# Substitutions in an antibody Fv modelled against a MerR family regulator

The target was a MerR family transcriptional regulator from a Chloroflexota bacterium.

Target sequence: MPVEIKGTVYYKITESSQLSGVSKSTIHRWIREGIITGGKLRNRNGWRLFTEEDIAEIKAEAGIVWTESDSE

Starting Fv, numbered sequentially along each chain: VH: EVQLQQSGPELVKPGASVKVSCKASGYTFTDYSMYWVKQSHGKSLEWIGYIDPDDGDISYNQKFKGKATLTVDKSSSTAFMHLNSLTSEDSAVYYCARLSHGRGVRLDYWGQGTSVTVSS VL: DIVLTQSPASLAVSLGQRATISCKASQSLEGFGNSYLNWYQQKPGQPPKLLIYAASNRASAIPARFSGSGSGTDFTLNIHPVQEEDAATYYCQQMLYSPRTFGGGTKLEIK

Predicted starting complex, target first:
């Protein structure tokens, strides 16, 4: 479930993965490798927090090129 | 082949609890979130929540927070839903369903359903 | 919560004809370059079966007579030509907003 903090809606990794269509392991790798800029915020329990803009960044990175695997 | 095998029907009294199991086979259990869905007789489907077996991440529909508790056992590839303080309003068929993503999020495989009947 | 309104609540269609089922959402289901609307078929005594995801993509092994269209708040499931085994209840579902919600269902009968 997304969380609102000071008017901004945040998503944890699982919902971000669901909405972007990118696996959690790929999102972690992209953060680690600097391919995406989002997902650096964490809550008190250590969960990564993503904004709507961060999810859009993840989706955009995944969708740069259409492939045959997308049409199966 | 992907299969989700749910536990059998439950007939229980008001105030009791029930634990529904959903055993996954034919895929890597920790790669996919597990959704739970309620279907009351003659009514539409209601999302209860999901649990991700990889890290235990959980999201509940607010309507079911406090009523349902979702857990997983990775070693047996089994998801569980615990329903407490049962009333006649909880009588329904309950489904587990696997979340698939990629080109679009969808529930691609469903368990056969578990009927829960709360008799007054 | 996002309300999905299906119409009609039921319909009877002759074998070989076209069935058209509408799903209207209380808010746009477009986000992140995608449409978050799925369709499921459910026969009595069975779990729902995925037909269409992301508004228009057929799920694995679903026959071409099932097609989905629409965007924003208005979505349509078409079945053409209707066959006897298509008698079922059909549900739309949105996956963009929490909580995830389903339409009220549309019962298809073959007359």

All structures and changes in binding described here were computed, and none was measured.

## VL CDR1 and the pocket around target Q18

Round 1 combined VL F32→W + VL Y36→W. F32 lay against target L19, E52, I55, A56 and K59, while Y36 touched L19 and hydrogen-bonded to its backbone. The variant was a poorer predicted binder and could not be placed reliably on the target. Tryptophan lacks the tyrosine hydroxyl, so that bond may have been lost, but the effects of the two substitutions could not be separated.

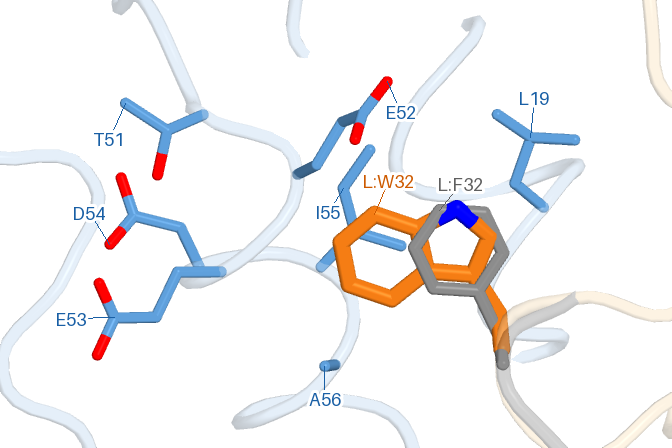
VL F32→W overlaid on the parent pose near target L19, E52, I55 and A56, with the old side chain in gray, the new one in orange and target residues in blue. Throughout, dashed lines are the polar contacts of just the one model drawn; a bond that most other predictions lack is treated as absent in the text.

In round 2, VH L99→N replaced a CDR3 leucine resting against target Q18. The substitution was predicted to be tolerated, with little change in rank, and was not kept. Asparagine preserved the contact and added a hydrogen bond to Q18. Elsewhere, VH D52 gained a hydrogen bond to target T14, and VL F32 lost touch with target A56. The polar gains may have been offset by the cost of removing water from an amide.

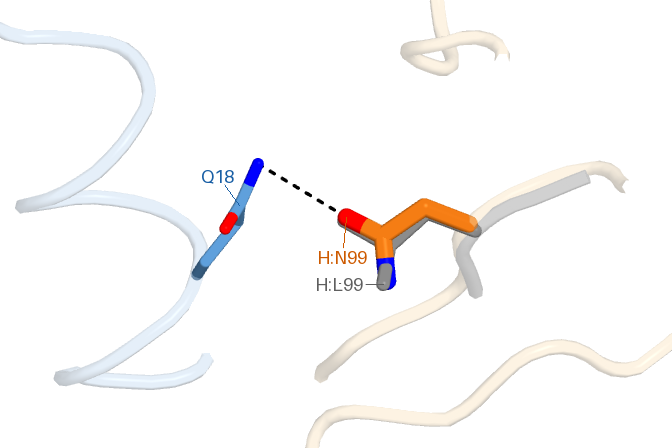
VH L99→N beside target Q18.

Round 3 tested VL G31→L, at a glycine with no persistent target contact. Predicted affinity fell, and no dependable binding geometry emerged. A branched hydrophobic side chain may have been ill suited to the surroundings of the acidic target E52.

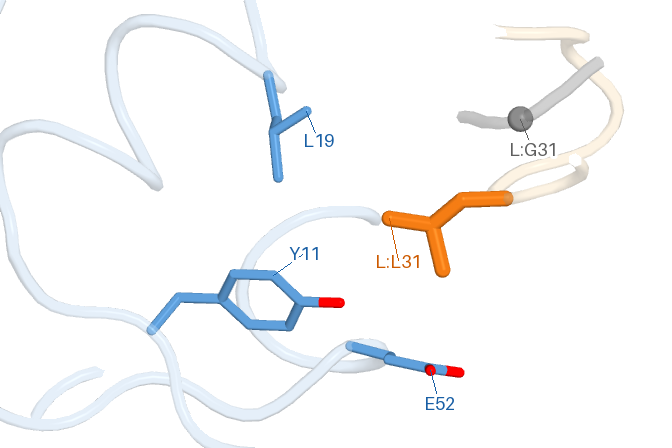
VL G31→L with target Y11, L19 and E52.

## VH CDR2 and the neighbouring loops

Round 4 paired VH S59→M + VL R100→H. S59 touched target M1 and hydrogen-bonded to its backbone; R100 formed a salt bridge with target E15 and a hydrogen bond with Q18. The pair ranked lower, and its position on the target was uncertain. Methionine has no hydroxyl, and histidine is shorter than arginine and mostly uncharged, so either could have removed a polar anchor.

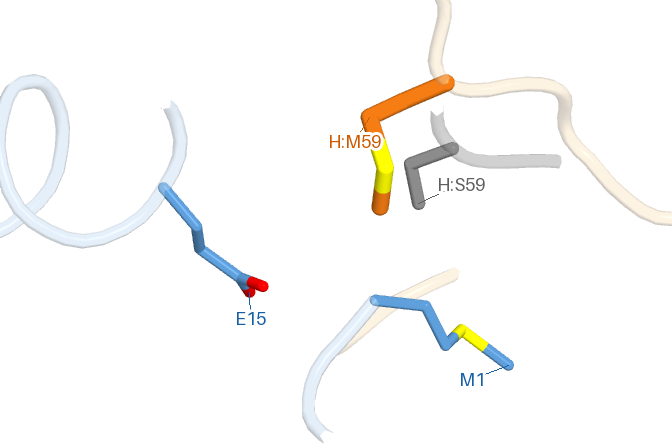
VH S59→M with target M1 and E15.

Round 5 introduced VH D57→Y + VL N34→L + VL Y36→R. D57 made a salt bridge with target K12, hydrogen-bonded to T14 and lay against W47. N34 only grazed target K59, and Y36 held target L19. The combination was predicted to be damaging and gave no trustworthy complex. Losing the acid beside K12 and adding a positive charge near K59 were both plausible causes.

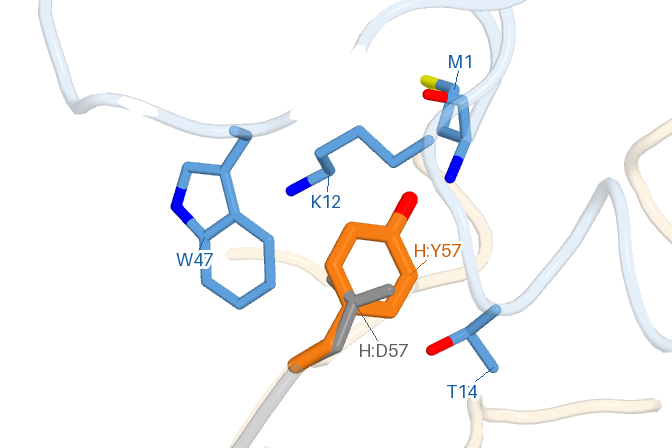
VH D57→Y overlaid on the parent pose near target K12, T14 and W47.

In round 6 the substitutions were VH D52→T + VH G102→I + VL N34→F. D52 touched target T14 and paired with K24, G102 shared a backbone hydrogen bond with target G21, and N34 lay at the margin of target K59. This variant ranked lower, with no well-defined binding mode. Threonine could not retain the salt bridge, and isoleucine may have restricted a backbone shape open to glycine, although neither was tested alone.

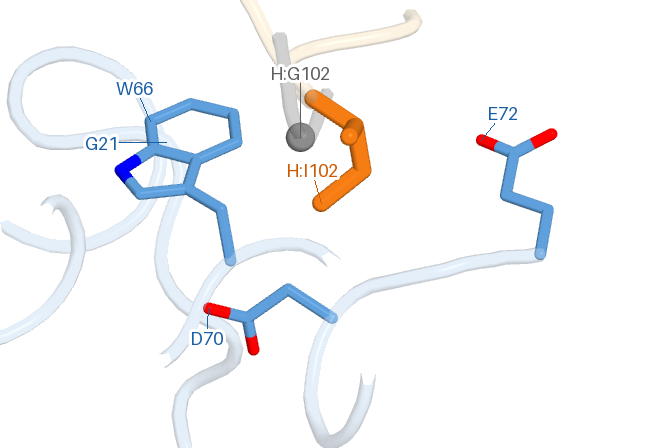
VH G102→I with target G21, W66, D70 and E72.

Round 7 joined VH H101→F + VL G31→L. H101 rested on target G21 and S23, whereas G31 had no steady partner. Predicted affinity fell and the arrangement of the complex was unresolved. Since G31→L had been unfavourable by itself, the result said little about phenylalanine at VH 101.

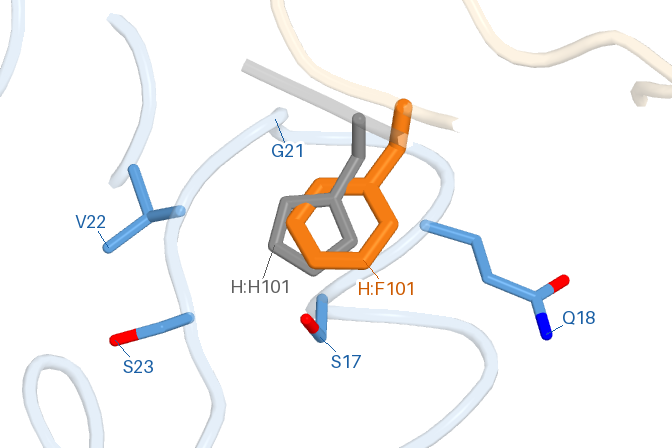
VH H101→F near target G21, V22 and S23.

Round 8 made VH S33→N + VH D57→N. S33 brushed target T14 and Q18, and D57 engaged target K12, T14 and W47. The result was a poorer predicted binder that could not be positioned with confidence, so the starting Fv remained the parent sequence. Asparagine preserves the shape of aspartate but not its charge, which may have mattered beside K12. The larger residue at VH 33 may also have crowded the interface.

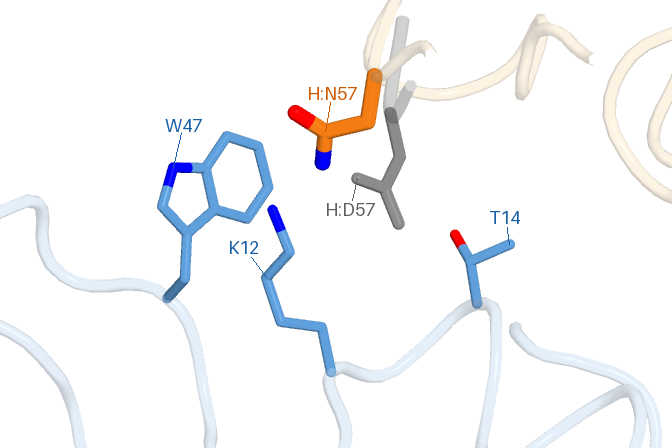
VH D57→N with target K12, T14 and W47.

## The surfaces around target L19, K24 and T14

Round 9 brought together VH D55→N + VH R103→Y + VL F32→W. D55 formed a salt bridge with target K24 and touched W47, R103 paired with target D70, and F32 covered the patch around target L19 and I55. The variant ranked higher and became the parent sequence.

W32 kept the contacts of phenylalanine, reached target Y11 and hydrogen-bonded to the backbone of E52, as its larger ring and indole NH allow. N55 stayed against W47 and exchanged its salt bridge for a hydrogen bond to target T14, while Y103 scarcely reached D70. VH D52 also bonded to T14 as VH D57 ceased to, VH D54 settled against K24, and VH H101 left target S23. No single substitution could be credited, but the presence of W32 here pointed to VL Y36→W as the likelier liability in round 1.

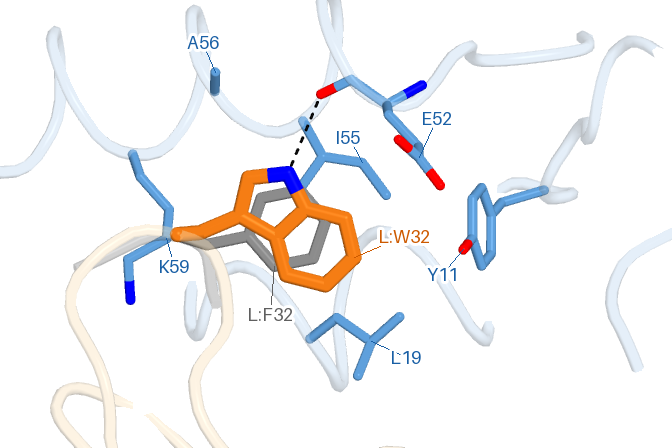
VL F32→W with target Y11, L19, E52, I55, A56 and K59.

Round 10 tested VH S33→L alone, at the serine that skimmed target T14 and Q18. It was predicted to destabilize the complex severely, and no reliable placement was obtained. Together with round 8, this suggested that there was little room for anything larger than serine.

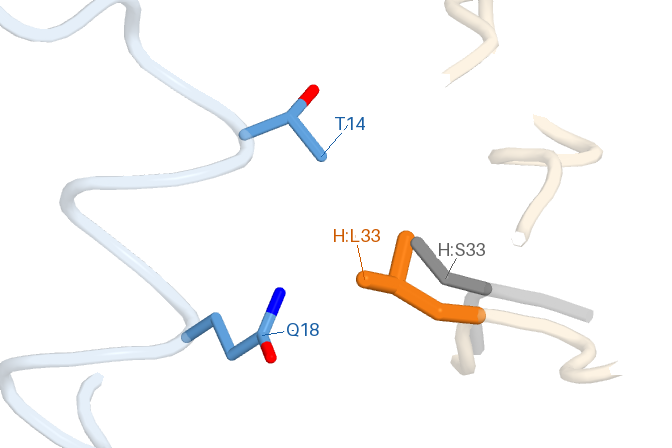
VH S33→L beside target T14 and Q18.

Round 11 combined VH Y50→H + VL L96→E. Y50 lay across target T14 and Q18, and L96 made slight contact with target L19. Predicted affinity fell sharply, leaving the orientation of the Fv in doubt. The smaller ring may have covered the target helix less well, or the new carboxylate may have been costly beside a leucine.

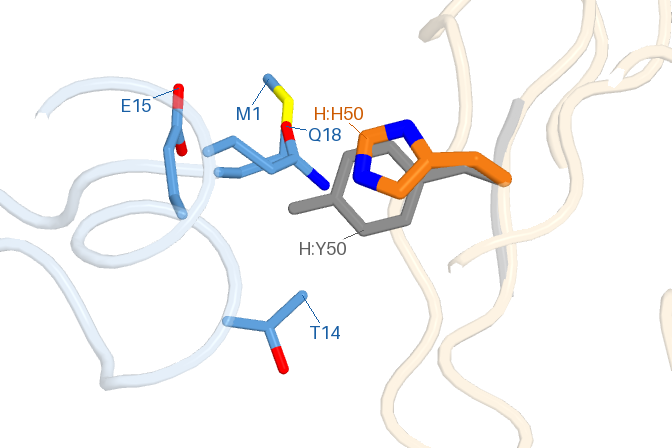
VH Y50→H overlaid on the parent pose near target T14, E15 and Q18.

In round 12, VH D54→T + VH L99→I altered an aspartate paired with target K24 and the leucine against target Q18. The variant ranked far lower and yielded no credible complex. The parent sequence had already given up the VH D55 salt bridge to K24, so removing another acid may have been expensive. The branching of isoleucine close to the backbone could equally have fitted poorly.

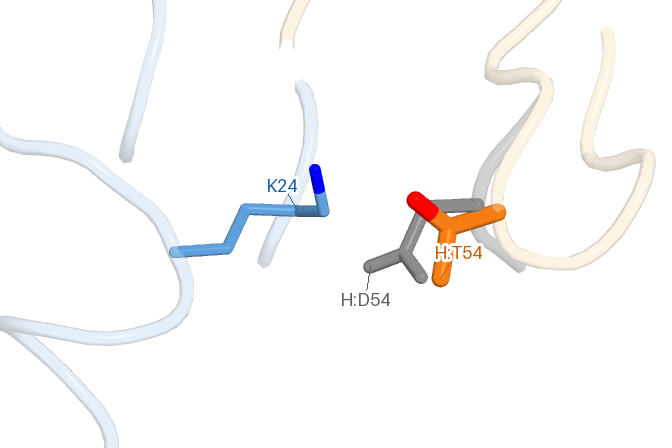
VH D54→T overlaid on the parent pose beside target K24.

Round 13 made VH Y32→S, at a tyrosine in marginal contact with target E72. The change was predicted to be neutral and was not carried forward. Serine made no lasting target contact, which suggested that the ring had contributed little.

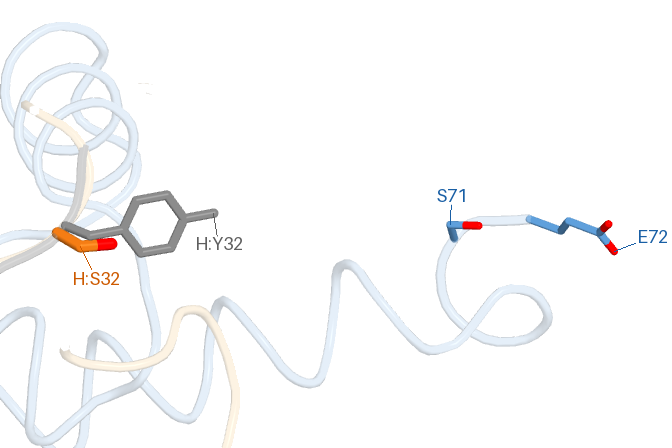
VH Y32→S with target S71 and E72.

## Target E52 and K59, and the margins of Q18

Round 14 introduced VL N34→D, where asparagine had only just reached target K59. Predicted affinity rose, and the variant became the parent sequence. D34 formed a salt bridge with K59, VL Y36 gained a hydrogen bond to the same lysine, and VH Y35 gained contact with target Q18. Because the two side chains are nearly identical in shape, charge complementarity was the likely cause. The leucine and phenylalanine of rounds 5 and 6 could have offered no such pairing.

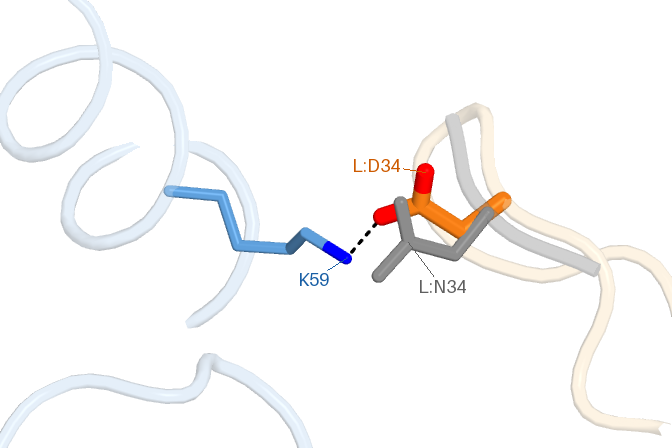
VL N34→D beside target K59.

Round 15 paired VH L99→N + VL G31→K. L99 rested on target Q18, and G31 now lay at the fringe of target K59. The pair was predicted to be advantageous and was adopted. K31 lay along target E52 and formed a salt bridge with it, while N99 touched Q18 without the hydrogen bond seen in round 2. Lysine was the more probable contributor, since L99→N alone had been neutral, albeit in an earlier parent sequence. The contrast with leucine at VL 31 suggested that chemistry mattered there more than size.

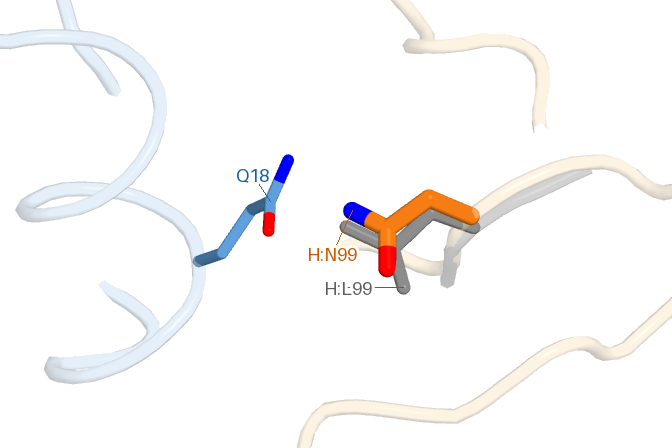
VH L99→N beside target Q18.

Round 16 made VH S33→L + VH G102→Y, at residues that lightly touched target T14 and Q18, and target G21, respectively. The variant was a far poorer predicted binder and was discarded. L33 pressed against T14 and Q18, but VH Y50 and VH N99 lost contact with Q18, and VL Y36 lost its bond to target K59. Y102 remained only marginally in touch with G21. In keeping with round 10, leucine appeared to gain contacts by displacing its neighbours.

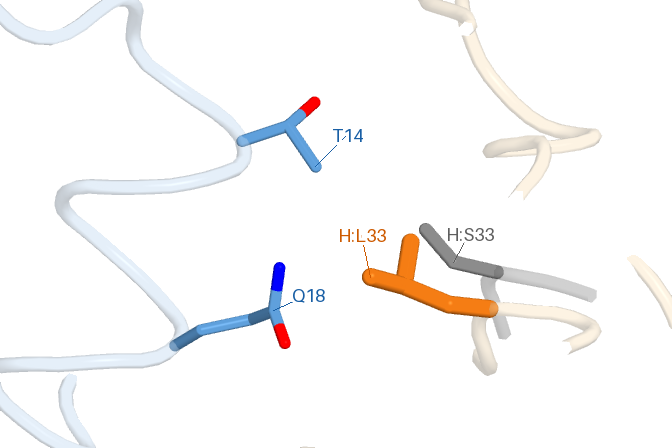
VH S33→L with target T14 and Q18.

## The resulting complex

The best design was that of round 15, carrying VH D55→N + L99→N + R103→Y and VL G31→K + F32→W + N34→D. It ranked far higher than the starting Fv, and its interface was modelled with moderate confidence.

Final sequence: VH: EVQLQQSGPELVKPGASVKVSCKASGYTFTDYSMYWVKQSHGKSLEWIGYIDPDNGDISYNQKFKGKATLTVDKSSSTAFMHLNSLTSEDSAVYYCARNSHGYGVRLDYWGQGTSVTVSS VL: DIVLTQSPASLAVSLGQRATISCKASQSLEKWGDSYLNWYQQKPGQPPKLLIYAASNRASAIPARFSGSGSGTDFTLNIHPVQEEDAATYYCQQMLYSPRTFGGGTKLEIK

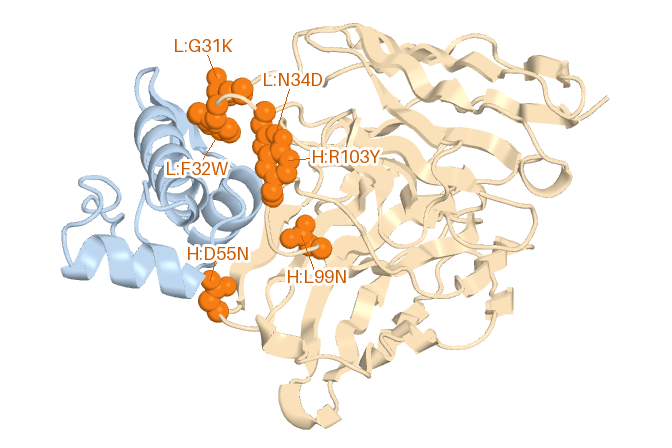
The whole final complex, with the target in pale blue, the Fv in pale orange and side chains that differ from the start as orange spheres.

## What the target favoured

The predictions favoured a close fit around target T14 and Q18. VH Y35 and VL R100 hydrogen-bonded to Q18, VH Y50, N99 and V105 enclosed it, and VH D52 and N55 bonded to T14. On the adjoining patch of target L19, I55 and A56, the best design placed a large aromatic residue, VL W32, with VL Y36 bonding to the L19 backbone. VH S59 and VL S98 met the target N terminus.

Around this core, the favoured side chains complemented the target's charges: acids at VH 52 and 54 for K24, at VH 57 for K12 and at VL 34 for K59, and bases at VL 31 for E52 and VL 100 for E15. The ring of VH Y32 and the salt bridges of VH D55 and R103 appeared dispensable.

The predictions argued most directly against leucine at VH 33 or VL 31. With less certainty, because these changes were made only in combination, they also disfavoured replacing VH D52, D54, D57 or Y50, or VL Y36 or R100, and adding bulk at VH G102.